Target, a DUF3791 domain-containing protein from Bacteroidales: MMNKIRYINMCITEFGKKFGMEPHIAFNYLKEYKGIDFLNRYYEAEHQLSLNDAINDLISICKRNGGTVE

Starting binder, a nanobody (VHH): QVKLEESGGGLVQAGGSLRLSCAASGSTSSIKIVGWFRQAPGKEREFVADIYISVGSTYYADSVKGRFTIYRDNYKNTVYLQMNSLKPEDTAVYYCNAIVRGSLGDYWGQGTQVTVSS

Here is the predicted structure of the unmutated complex.
């Protein structure tokens, strides 16, 4: 799905901007701590939120799975 | 702030069933996602299932798919985990977790012990 892929890329980029990460570093972190999986499985609900709200969800989801960025 | 309290754990024979409850209090309208995790002695905590509250969508770990069901009471701030066809390898402390709007962290309950005897 092109819209889902575009959305996930936007979330990766914005997550990276918030934490001073290059996109590939942000992607690796989000993949490692189940953030990408979260966006895939709950896309229908998440893409209706503001981008800031979605990024906050990613922070929390990654932390739930062992991530340290907050 | 959100508080979570698990209940419903206990001792059960293999093949049996238990229903766990995760009761939420506090700013419960802000809860977005409730999940269950479990941790056996000497093992890392592992994901079991979660539910996206606003739409009711669910997701399960492969090890429990078809045996466990997560659902919420539409009129209560409670999420349930129905565990059927229990196996000894399901023995663990089960933790409820909530992802909350406007919070940068996540919330955990104190855990409830599930022991499945052979």
């Amino acid at each position: 799905m092109m819209n889902k892929i575009r959305y996930i890329n936007m979330c990766i980029t914005e997550f990276g901007k918030k934490f001073g990460m290059e996109p590939h570093i942000a992607f690796n972190y989000l993949k490692e701590y189940k953030g990408i999986d979260f966006l895939n499985r709950y896309y229908e609900a998440e893409h209706q939120l503001s981008l800031n709200d979605a990024i906050n969800d990613l922070i929390s989801i990654c932390k739930r799975n062992g991530g340290t960025v907050e | 702030q959100v508080k979570l309290e698990e209940s419903g754990g206990g001792l059960v024979q293999a093949g049996g069933s238990l229903r766990l409850s995760c009761a939420a209090s506090g700013s419960t309208s802000s809860i977005k996602i409730v999940g269950w995790f479990r941790q056996a002695p000497g093992k890392e905590r592992e994901f079991v299932a979660d539910i996206y509250i606003s739409v009711g969508s669910t997701y399960y770990a492969d090890s429990v798919k078809g045996r466990f069901t997560i659902y919420r009471d539409n009129y209560k701030n409670t999420v349930y985990l129905q565990m059927n066809s229990l196996k000894p390898e399901d023995t663990a402390v089960y933790y409820c977790n909530a992802i909350v709007r406007g919070s940068l962290g996540d919330y955990w309950g104190q855990g409830t012990q599930v022991t499945v005897s052979s």

The site was largely helical. On one side, target Phe38, Arg41, Tyr42, Ala45 and Glu46 met the binder's CDR2 and part of CDR1, which also reached target Asp57. On the other, CDR3 lay along the target from Asn56 to Arg64. Target Arg64 was surrounded by binder Phe37, Asp50, Asn97, Ile99, Asp106 and Trp108.

All structures and binding changes described here were predicted by computation, and none was measured. Numbering is sequential along each chain and follows no antibody scheme. Each trial changed the binder that was best at the time, called the incumbent.

## Trial 1: position 57

Serine 57, a CDR2 residue resting against target Tyr42, was changed to isoleucine. Predicted binding was weaker, and the starting design remained the incumbent. Ile57 still touched Tyr42, but binder Asp50 lost its backbone hydrogen bond to that residue, suggesting that the branched side chain disturbed the local fit.

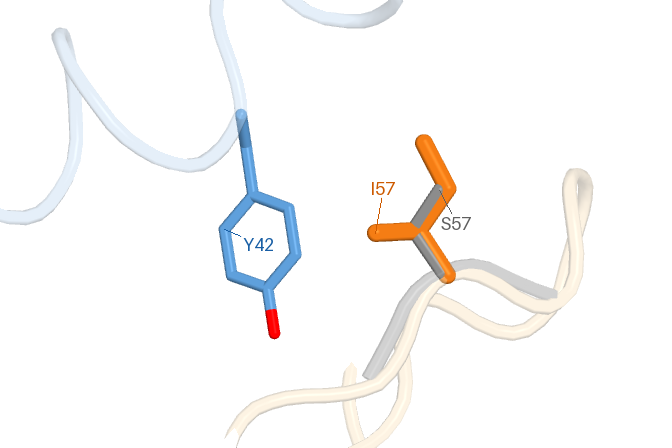
Serine 57 to isoleucine beside target Tyr42, with the old side chain gray, the new one orange and the target blue. The close-ups each come from a single predicted structure, whose polar contacts are dashed; the text counts only contacts that most of the models share.

## Trial 2: position 99

In CDR3, isoleucine 99 was changed to leucine. It had contacted target Ser60, Ile61 and Arg64. The result was a large predicted loss. Leu99 no longer reached Arg64, and binder Asp106 lost its hydrogen bond to the Arg64 backbone. Since leucine and isoleucine are isomers, shape probably mattered more than hydrophobicity.

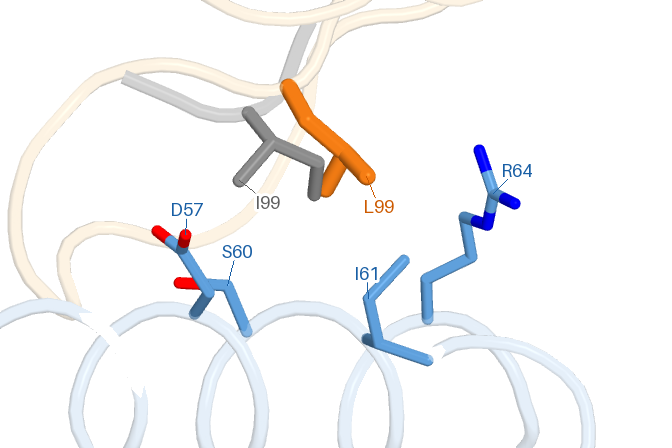
Isoleucine 99 to leucine, with target Ser60, Ile61 and Arg64.

## Trial 3: positions 52 and 59

Tyrosine 52 was changed to isoleucine and tyrosine 59 to glycine, both in CDR2. Tyr52 had covered target Tyr42, Ala45 and Glu46 and hydrogen-bonded to Glu46, while Tyr59 lay against target Arg41. Predicted binding was much weaker. Ile52 touched only Tyr42, and binder Asp106 lost its bond to target Arg64. Gly59 formed a backbone hydrogen bond to Tyr42 and binder Phe47 met Arg41, but these apparently could not replace the aromatic rings.

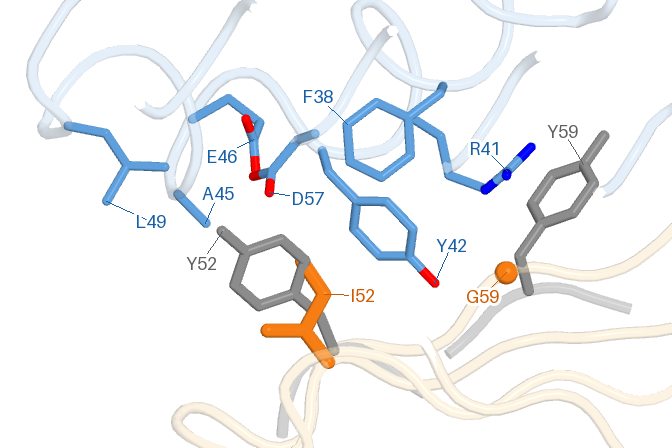
Tyrosine 52 to isoleucine and tyrosine 59 to glycine, with target Arg41, Tyr42, Ala45 and Glu46.

## Trial 4: positions 59, 97 and 103

The changes were tyrosine 59 to phenylalanine and, in CDR3, asparagine 97 to histidine and serine 103 to glycine. Tyr59 had touched target Arg41, Asn97 had hydrogen-bonded to target Arg64, and Ser103 had made a backbone hydrogen bond to target Ser60. A large predicted loss followed.

Phe59 kept its contact and His97 still touched Arg64, but the hydrogen bonds disappeared, and binder Ile99 and Asp106 left Arg64. This looser enclosure may have outweighed new links from binder Arg45 to the Arg64 backbone and from Asp106 to target Lys63.

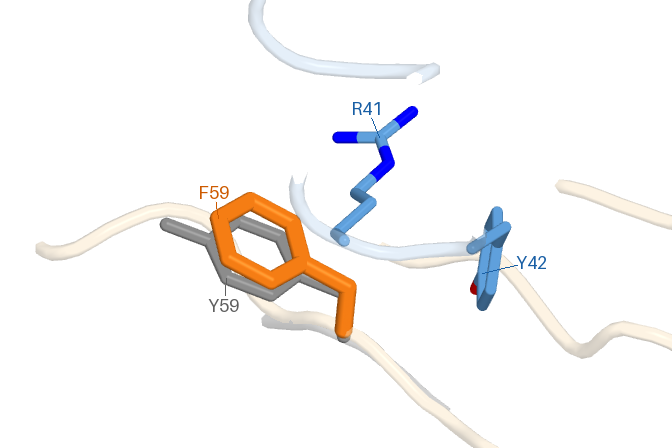
Tyrosine 59 to phenylalanine, with target Arg41 and Tyr42.

## Trial 5: positions 52, 57 and 103

Tyrosine 52 was changed to isoleucine, serine 57 to alanine and serine 103 to leucine. The first two had shared target Tyr42, and the third had bonded to target Ser60. The variant was predicted to bind much more weakly. Ile52 and Ala57 stayed on Tyr42, and binder Tyr59 gained a backbone bond to it, but Leu103 only grazed Ser60. Ile52 again missed target Ala45 and Glu46, a plausible cause shared with trial 3.

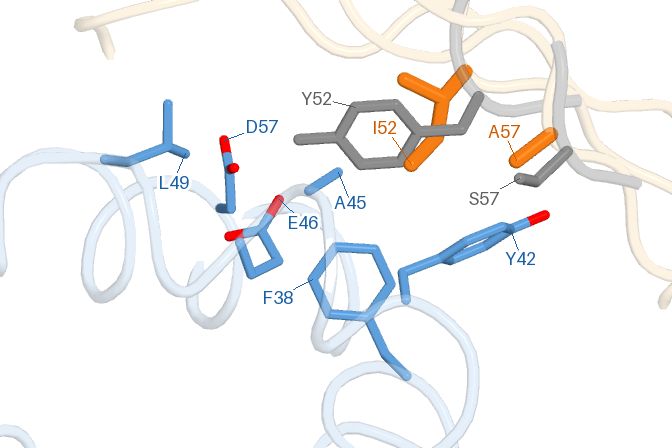
Tyrosine 52 to isoleucine and serine 57 to alanine, with target Tyr42, Ala45 and Glu46.

## Trial 6: positions 52 and 105

Tyrosine 52, the partner of target Glu46, was changed to valine, and glycine 105, which skimmed target Ser60 and Lys63 from CDR3, to aspartate. Predicted binding fell sharply. The binder could not be placed reliably, so no new contacts could be assigned, although valine has neither the reach nor the hydroxyl of tyrosine.

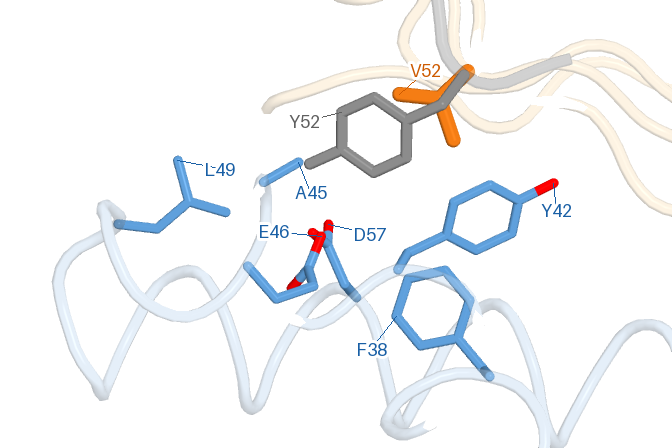
Tyrosine 52 to valine, with target Tyr42, Ala45 and Glu46.

## Trial 7: positions 58, 59 and 99

Threonine 58 was changed to asparagine, tyrosine 59 to arginine and isoleucine 99 to valine. On the target, Thr58 had brushed Tyr42, Tyr59 had met Arg41, and Ile99 had touched Ser60, Ile61 and Arg64. The predicted loss was large, with no dependable complex. Repulsion between Arg59 and target Arg41, or poorer filling by valine, may have contributed.

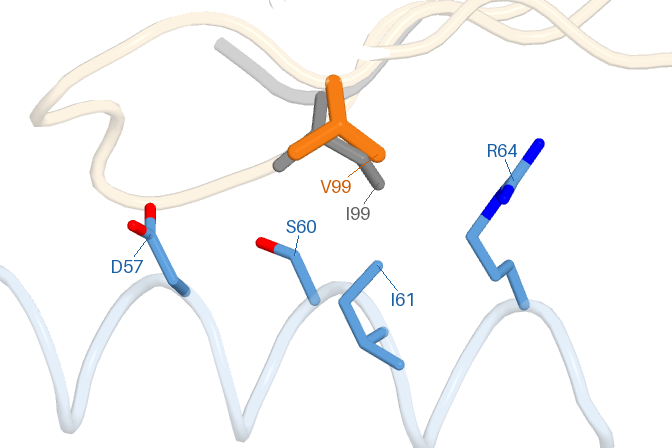
Isoleucine 99 to valine, with target Ser60, Ile61 and Arg64.

## Trial 8: positions 33 and 52

Isoleucine 33, a CDR1 contact of target Phe38, was changed to tryptophan, and tyrosine 52, bonded to target Glu46, to phenylalanine. Predicted binding was far weaker, and the binder's placement was uncertain. Crowding by tryptophan and removal of the tyrosine hydroxyl were both possible causes.

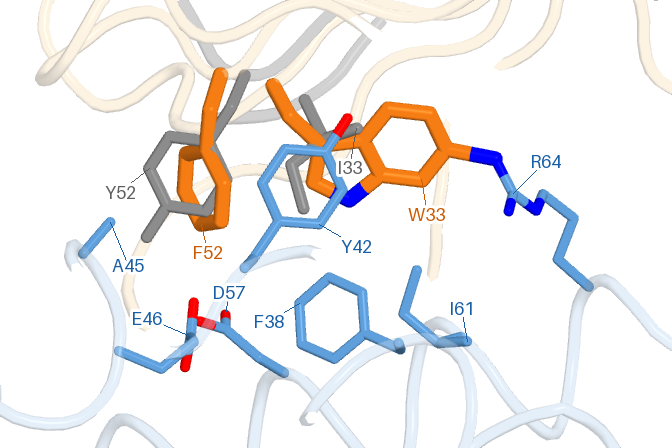
Isoleucine 33 to tryptophan and tyrosine 52 to phenylalanine, with target Phe38, Tyr42 and Glu46.

## Trial 9: positions 50, 51 and 106

Aspartate 50 was changed to asparagine, isoleucine 51 to alanine and aspartate 106 to asparagine. In CDR2, Asp50 had formed salt bridges with target Arg41 and Arg64 and hydrogen bonds with target Tyr42, which Ile51 scarcely touched. Asp106 had bonded to the Arg64 backbone. Together the changes brought a large predicted loss and no reliable structure. Neutralizing Asp50 would remove its salt bridges, a likely but unisolated cause.

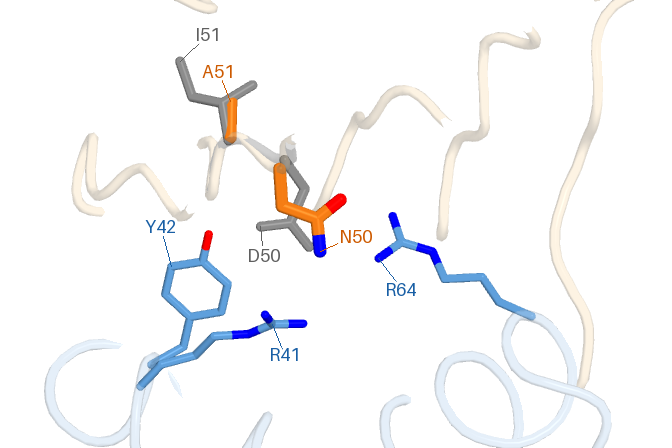
Aspartate 50 to asparagine and isoleucine 51 to alanine, laid onto the earlier design's pose, with target Arg41, Tyr42 and Arg64.

## Trial 10: position 106

Aspartate 106 alone was changed to asparagine. It had lain against target Arg64 and bonded to its backbone. Predicted binding was stronger, and this design became the incumbent.

Asn106 stayed against Arg64 but bonded to the backbone of target Ser60, plausibly because an amide can donate a hydrogen bond where a carboxylate cannot. Binder Tyr59 gained a backbone bond to target Tyr42, while binder Asn97 lost its bond to Arg64. The loss in trial 9 therefore probably arose at position 50 or 51.

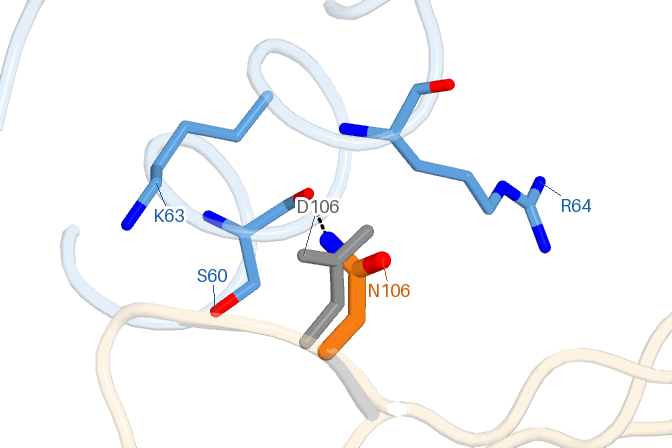
Aspartate 106 to asparagine, with target Ser60, Lys63 and Arg64.

## Trial 11: positions 50, 58 and 99

The changes were aspartate 50 to asparagine, threonine 58 to valine and isoleucine 99 to phenylalanine. Asp50 had linked target Tyr42 and Arg64, Thr58 had grazed Tyr42, and Ile99 had met target Ser60, Ile61 and Arg64. Predicted binding was much weaker than the new incumbent's. No trustworthy complex emerged, but the missing charge or the bulkier ring could have disrupted the fit around Arg64.

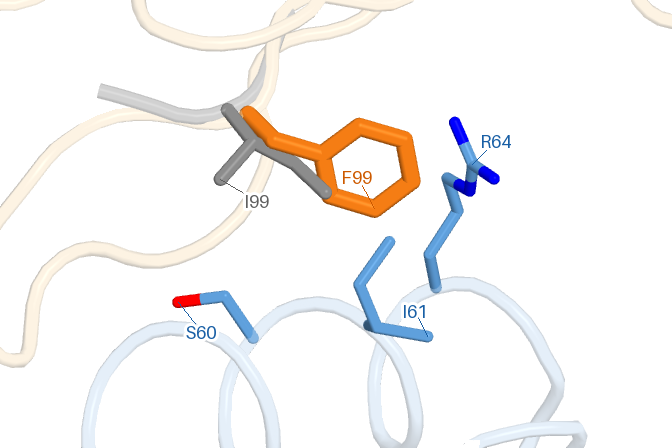
Isoleucine 99 to phenylalanine, laid onto the earlier design's pose, with target Ser60, Ile61 and Arg64.

## Trial 12: positions 50 and 51

Aspartate 50, paired with target Arg64, and isoleucine 51, at the edge of target Tyr42, were each changed to tryptophan. This gave a large predicted loss and left the binding arrangement unresolved. Adjacent indole rings were probably hard to accommodate, and neither could supply a salt bridge.

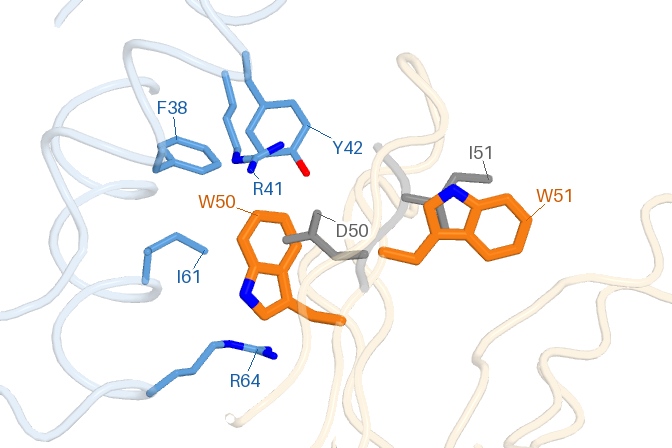
Aspartate 50 and isoleucine 51 to tryptophan, with target Phe38, Arg41, Tyr42 and Arg64.

## Trial 13: positions 50, 51 and 57

Aspartate 50 and isoleucine 51 were changed to leucine, and serine 57 to threonine. All had bordered target Tyr42, with Asp50 also engaging target Arg64. Predicted binding dropped steeply, and the contacts could not be established. Leucine resembles aspartate in outline but is nonpolar, so the result was consistent with a need for the carboxylate.

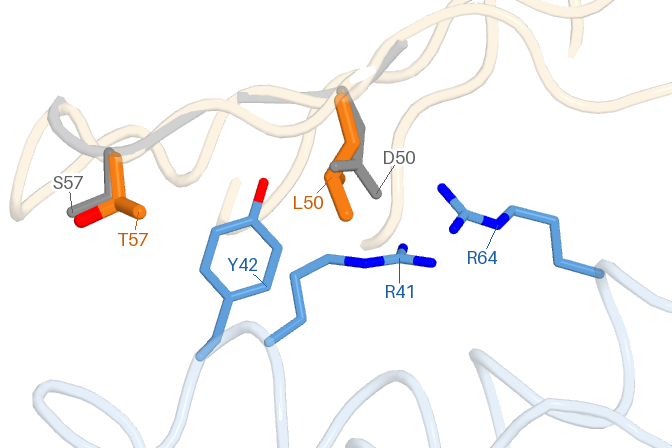
Aspartate 50 to leucine and serine 57 to threonine, laid onto the earlier design's pose, with target Arg41, Tyr42 and Arg64.

## Trial 14: positions 57, 104 and 105

Serine 57 was changed to lysine, leucine 104 to threonine and glycine 105 to arginine. Ser57 had rested on target Tyr42. In CDR3, Leu104 had touched target Asn56 and Ile59 and made backbone hydrogen bonds to target Ser60 and Lys63, which Gly105 only skimmed. The outcome was a predicted gain, and all three changes were carried forward.

Lys57 kept the Tyr42 contact and added a hydrogen bond to the backbone of target Arg41, although binder Asp50 and Tyr59 lost their backbone bonds to Tyr42. Contacts at 104 and 105 were unchanged. Lysine's long, amine-tipped chain may explain the gain, but it was not tested alone.

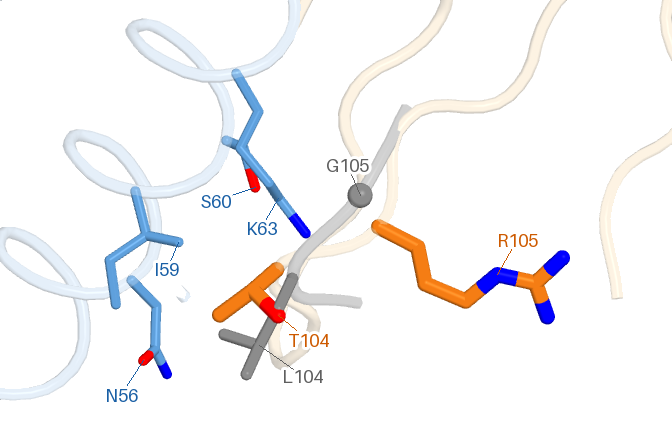
Leucine 104 to threonine and glycine 105 to arginine, with target Asn56, Ile59, Ser60 and Lys63.

## Trial 15: positions 99 and 104

Isoleucine 99, against target Ser60, Ile61 and Arg64, was changed to valine, and threonine 104, against target Asn56 and Ile59, to aspartate. Predicted binding weakened. Val99 retained only Ser60, while Asp104 kept the backbone bonds but lost Asn56. Reduced packing at either position could have been responsible.

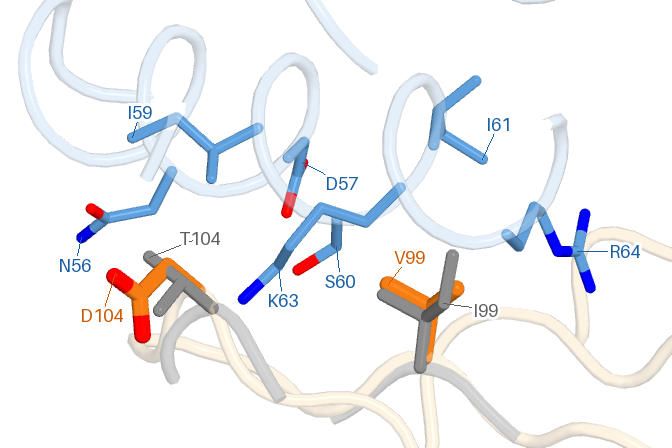
Isoleucine 99 to valine and threonine 104 to aspartate, with target Asn56, Ile59, Ser60, Ile61 and Arg64.

## Trial 16: positions 32 and 33

In CDR1, lysine 32 was changed to arginine and isoleucine 33 to leucine. Lys32 had formed a salt bridge with target Asp57, and Ile33 had touched target Phe38. The pair strengthened predicted binding and entered the incumbent.

Arg32 bridged target Glu46 as well as Asp57 and lay against target Leu49, while Leu33 met target Tyr42. Binder Ile99 and Trp108 lost contact with target Arg64. The broad guanidinium group's ability to span the acids may have outweighed those losses, though Leu33 could also have contributed.

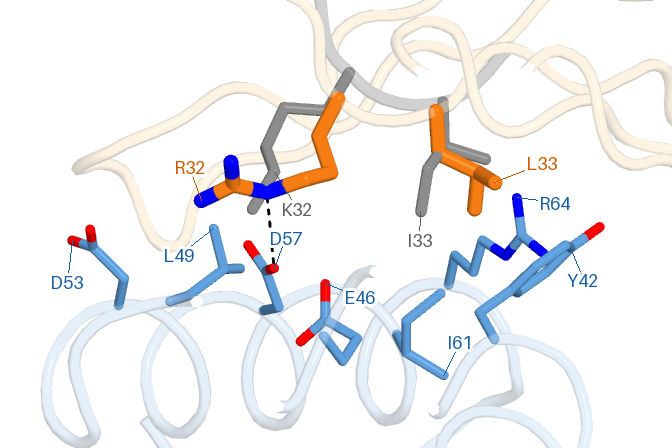
Lysine 32 to arginine and isoleucine 33 to leucine, with target Tyr42, Glu46, Leu49 and Asp57.

## Trial 17: positions 35, 52 and 104

Glycine 35 in CDR1 was changed to arginine, tyrosine 52 to valine and threonine 104 to isoleucine. On the target, Gly35 had just reached Arg64, Tyr52 had covered Phe38, Tyr42, Ala45 and Glu46, and Thr104 had touched Asn56 and Ile59. A large predicted loss resulted, with no credible placement of the binder. Removing the tyrosine or putting a positive charge near Arg64 might each account for it.

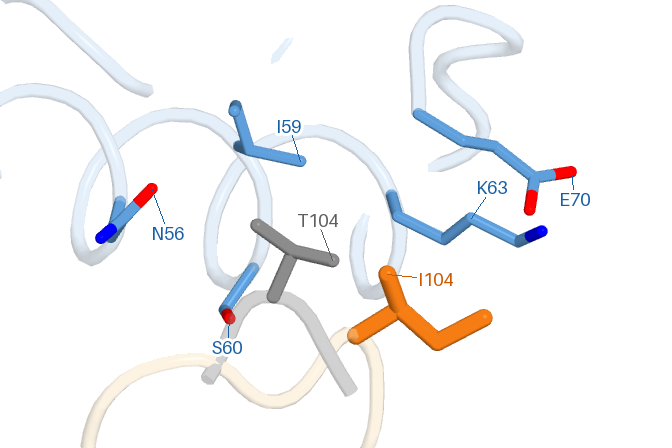
Threonine 104 to isoleucine, with target Asn56, Ile59, Ser60 and Lys63.

## Trial 18: positions 32, 103 and 106

Arginine 32 was changed to isoleucine, serine 103 to asparagine and asparagine 106 to tryptophan. Arg32 had bridged target Glu46 and Asp57, and the others had hydrogen-bonded to target Ser60. Predicted binding was much weaker.

Ile32 merely touched Asp57, Asn103 made no lasting contact, and Trp106 lay against target Lys63. Binder Thr104 lost its backbone bonds and its contact with target Asn56. Binder Arg101 picked up target Glu46 and Leu49, and binder Ile99 regained target Arg64, but this apparently did not offset the lost polar network.

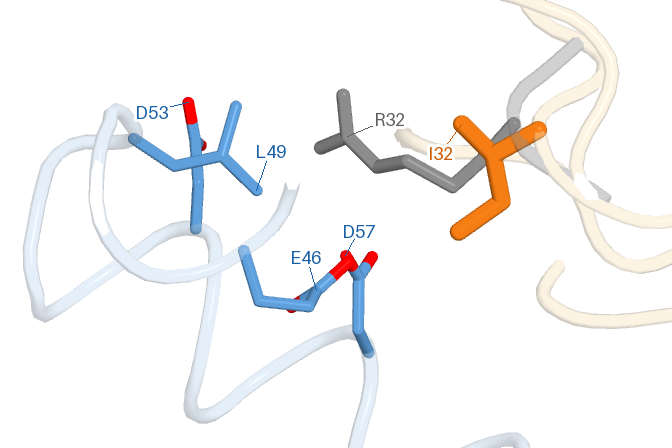
Arginine 32 to isoleucine, with target Glu46, Leu49, Asp53 and Asp57.

## The resulting design

The best design came from trial 16 and was predicted to bind far more strongly than the start. It carried Arg32, Leu33, Lys57, Thr104, Arg105 and Asn106, and its interface was modelled with confidence.

Final binder: QVKLEESGGGLVQAGGSLRLSCAASGSTSSIRLVGWFRQAPGKEREFVADIYISVGKTYYADSVKGRFTIYRDNYKNTVYLQMNSLKPEDTAVYYCNAIVRGSTRNYWGQGTQVTVSS

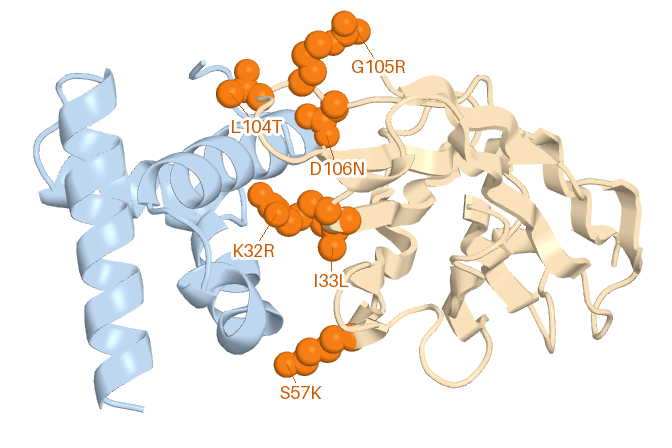
The final complex, with the target pale blue, the binder pale orange and side chains that differ from the start as orange spheres.

## What the predictions favored

The predictions favored a binder that engaged target Tyr42 and Arg64 together, through an acidic Asp50, and covered the surface from target Phe38 to Glu46 with the ring and hydroxyl of Tyr52. Every variant replacing either binder residue showed a large predicted loss, although always alongside other changes. Nearby, the favored binder combinations placed arginine at 32 between target Glu46 and Asp57, leucine at 33 against Tyr42, a long hydrogen-bond donor at 57 and an aromatic ring at 59 beside target Arg41.

In CDR3, the predictions favored isoleucine at 99, backbone hydrogen bonds from Ser103 and Thr104 to the target helix around Ser60, and asparagine at 97 and 106. The neutral amide at 106 was the only gain traced to a single change. Leucine at 99 and isoleucine at 57 were disfavored on their own. The combined changes also argued against neutralizing position 50, shrinking position 52, removing the charge at 32, and introducing bulky aromatics at 33, 50, 51, 99 or 106.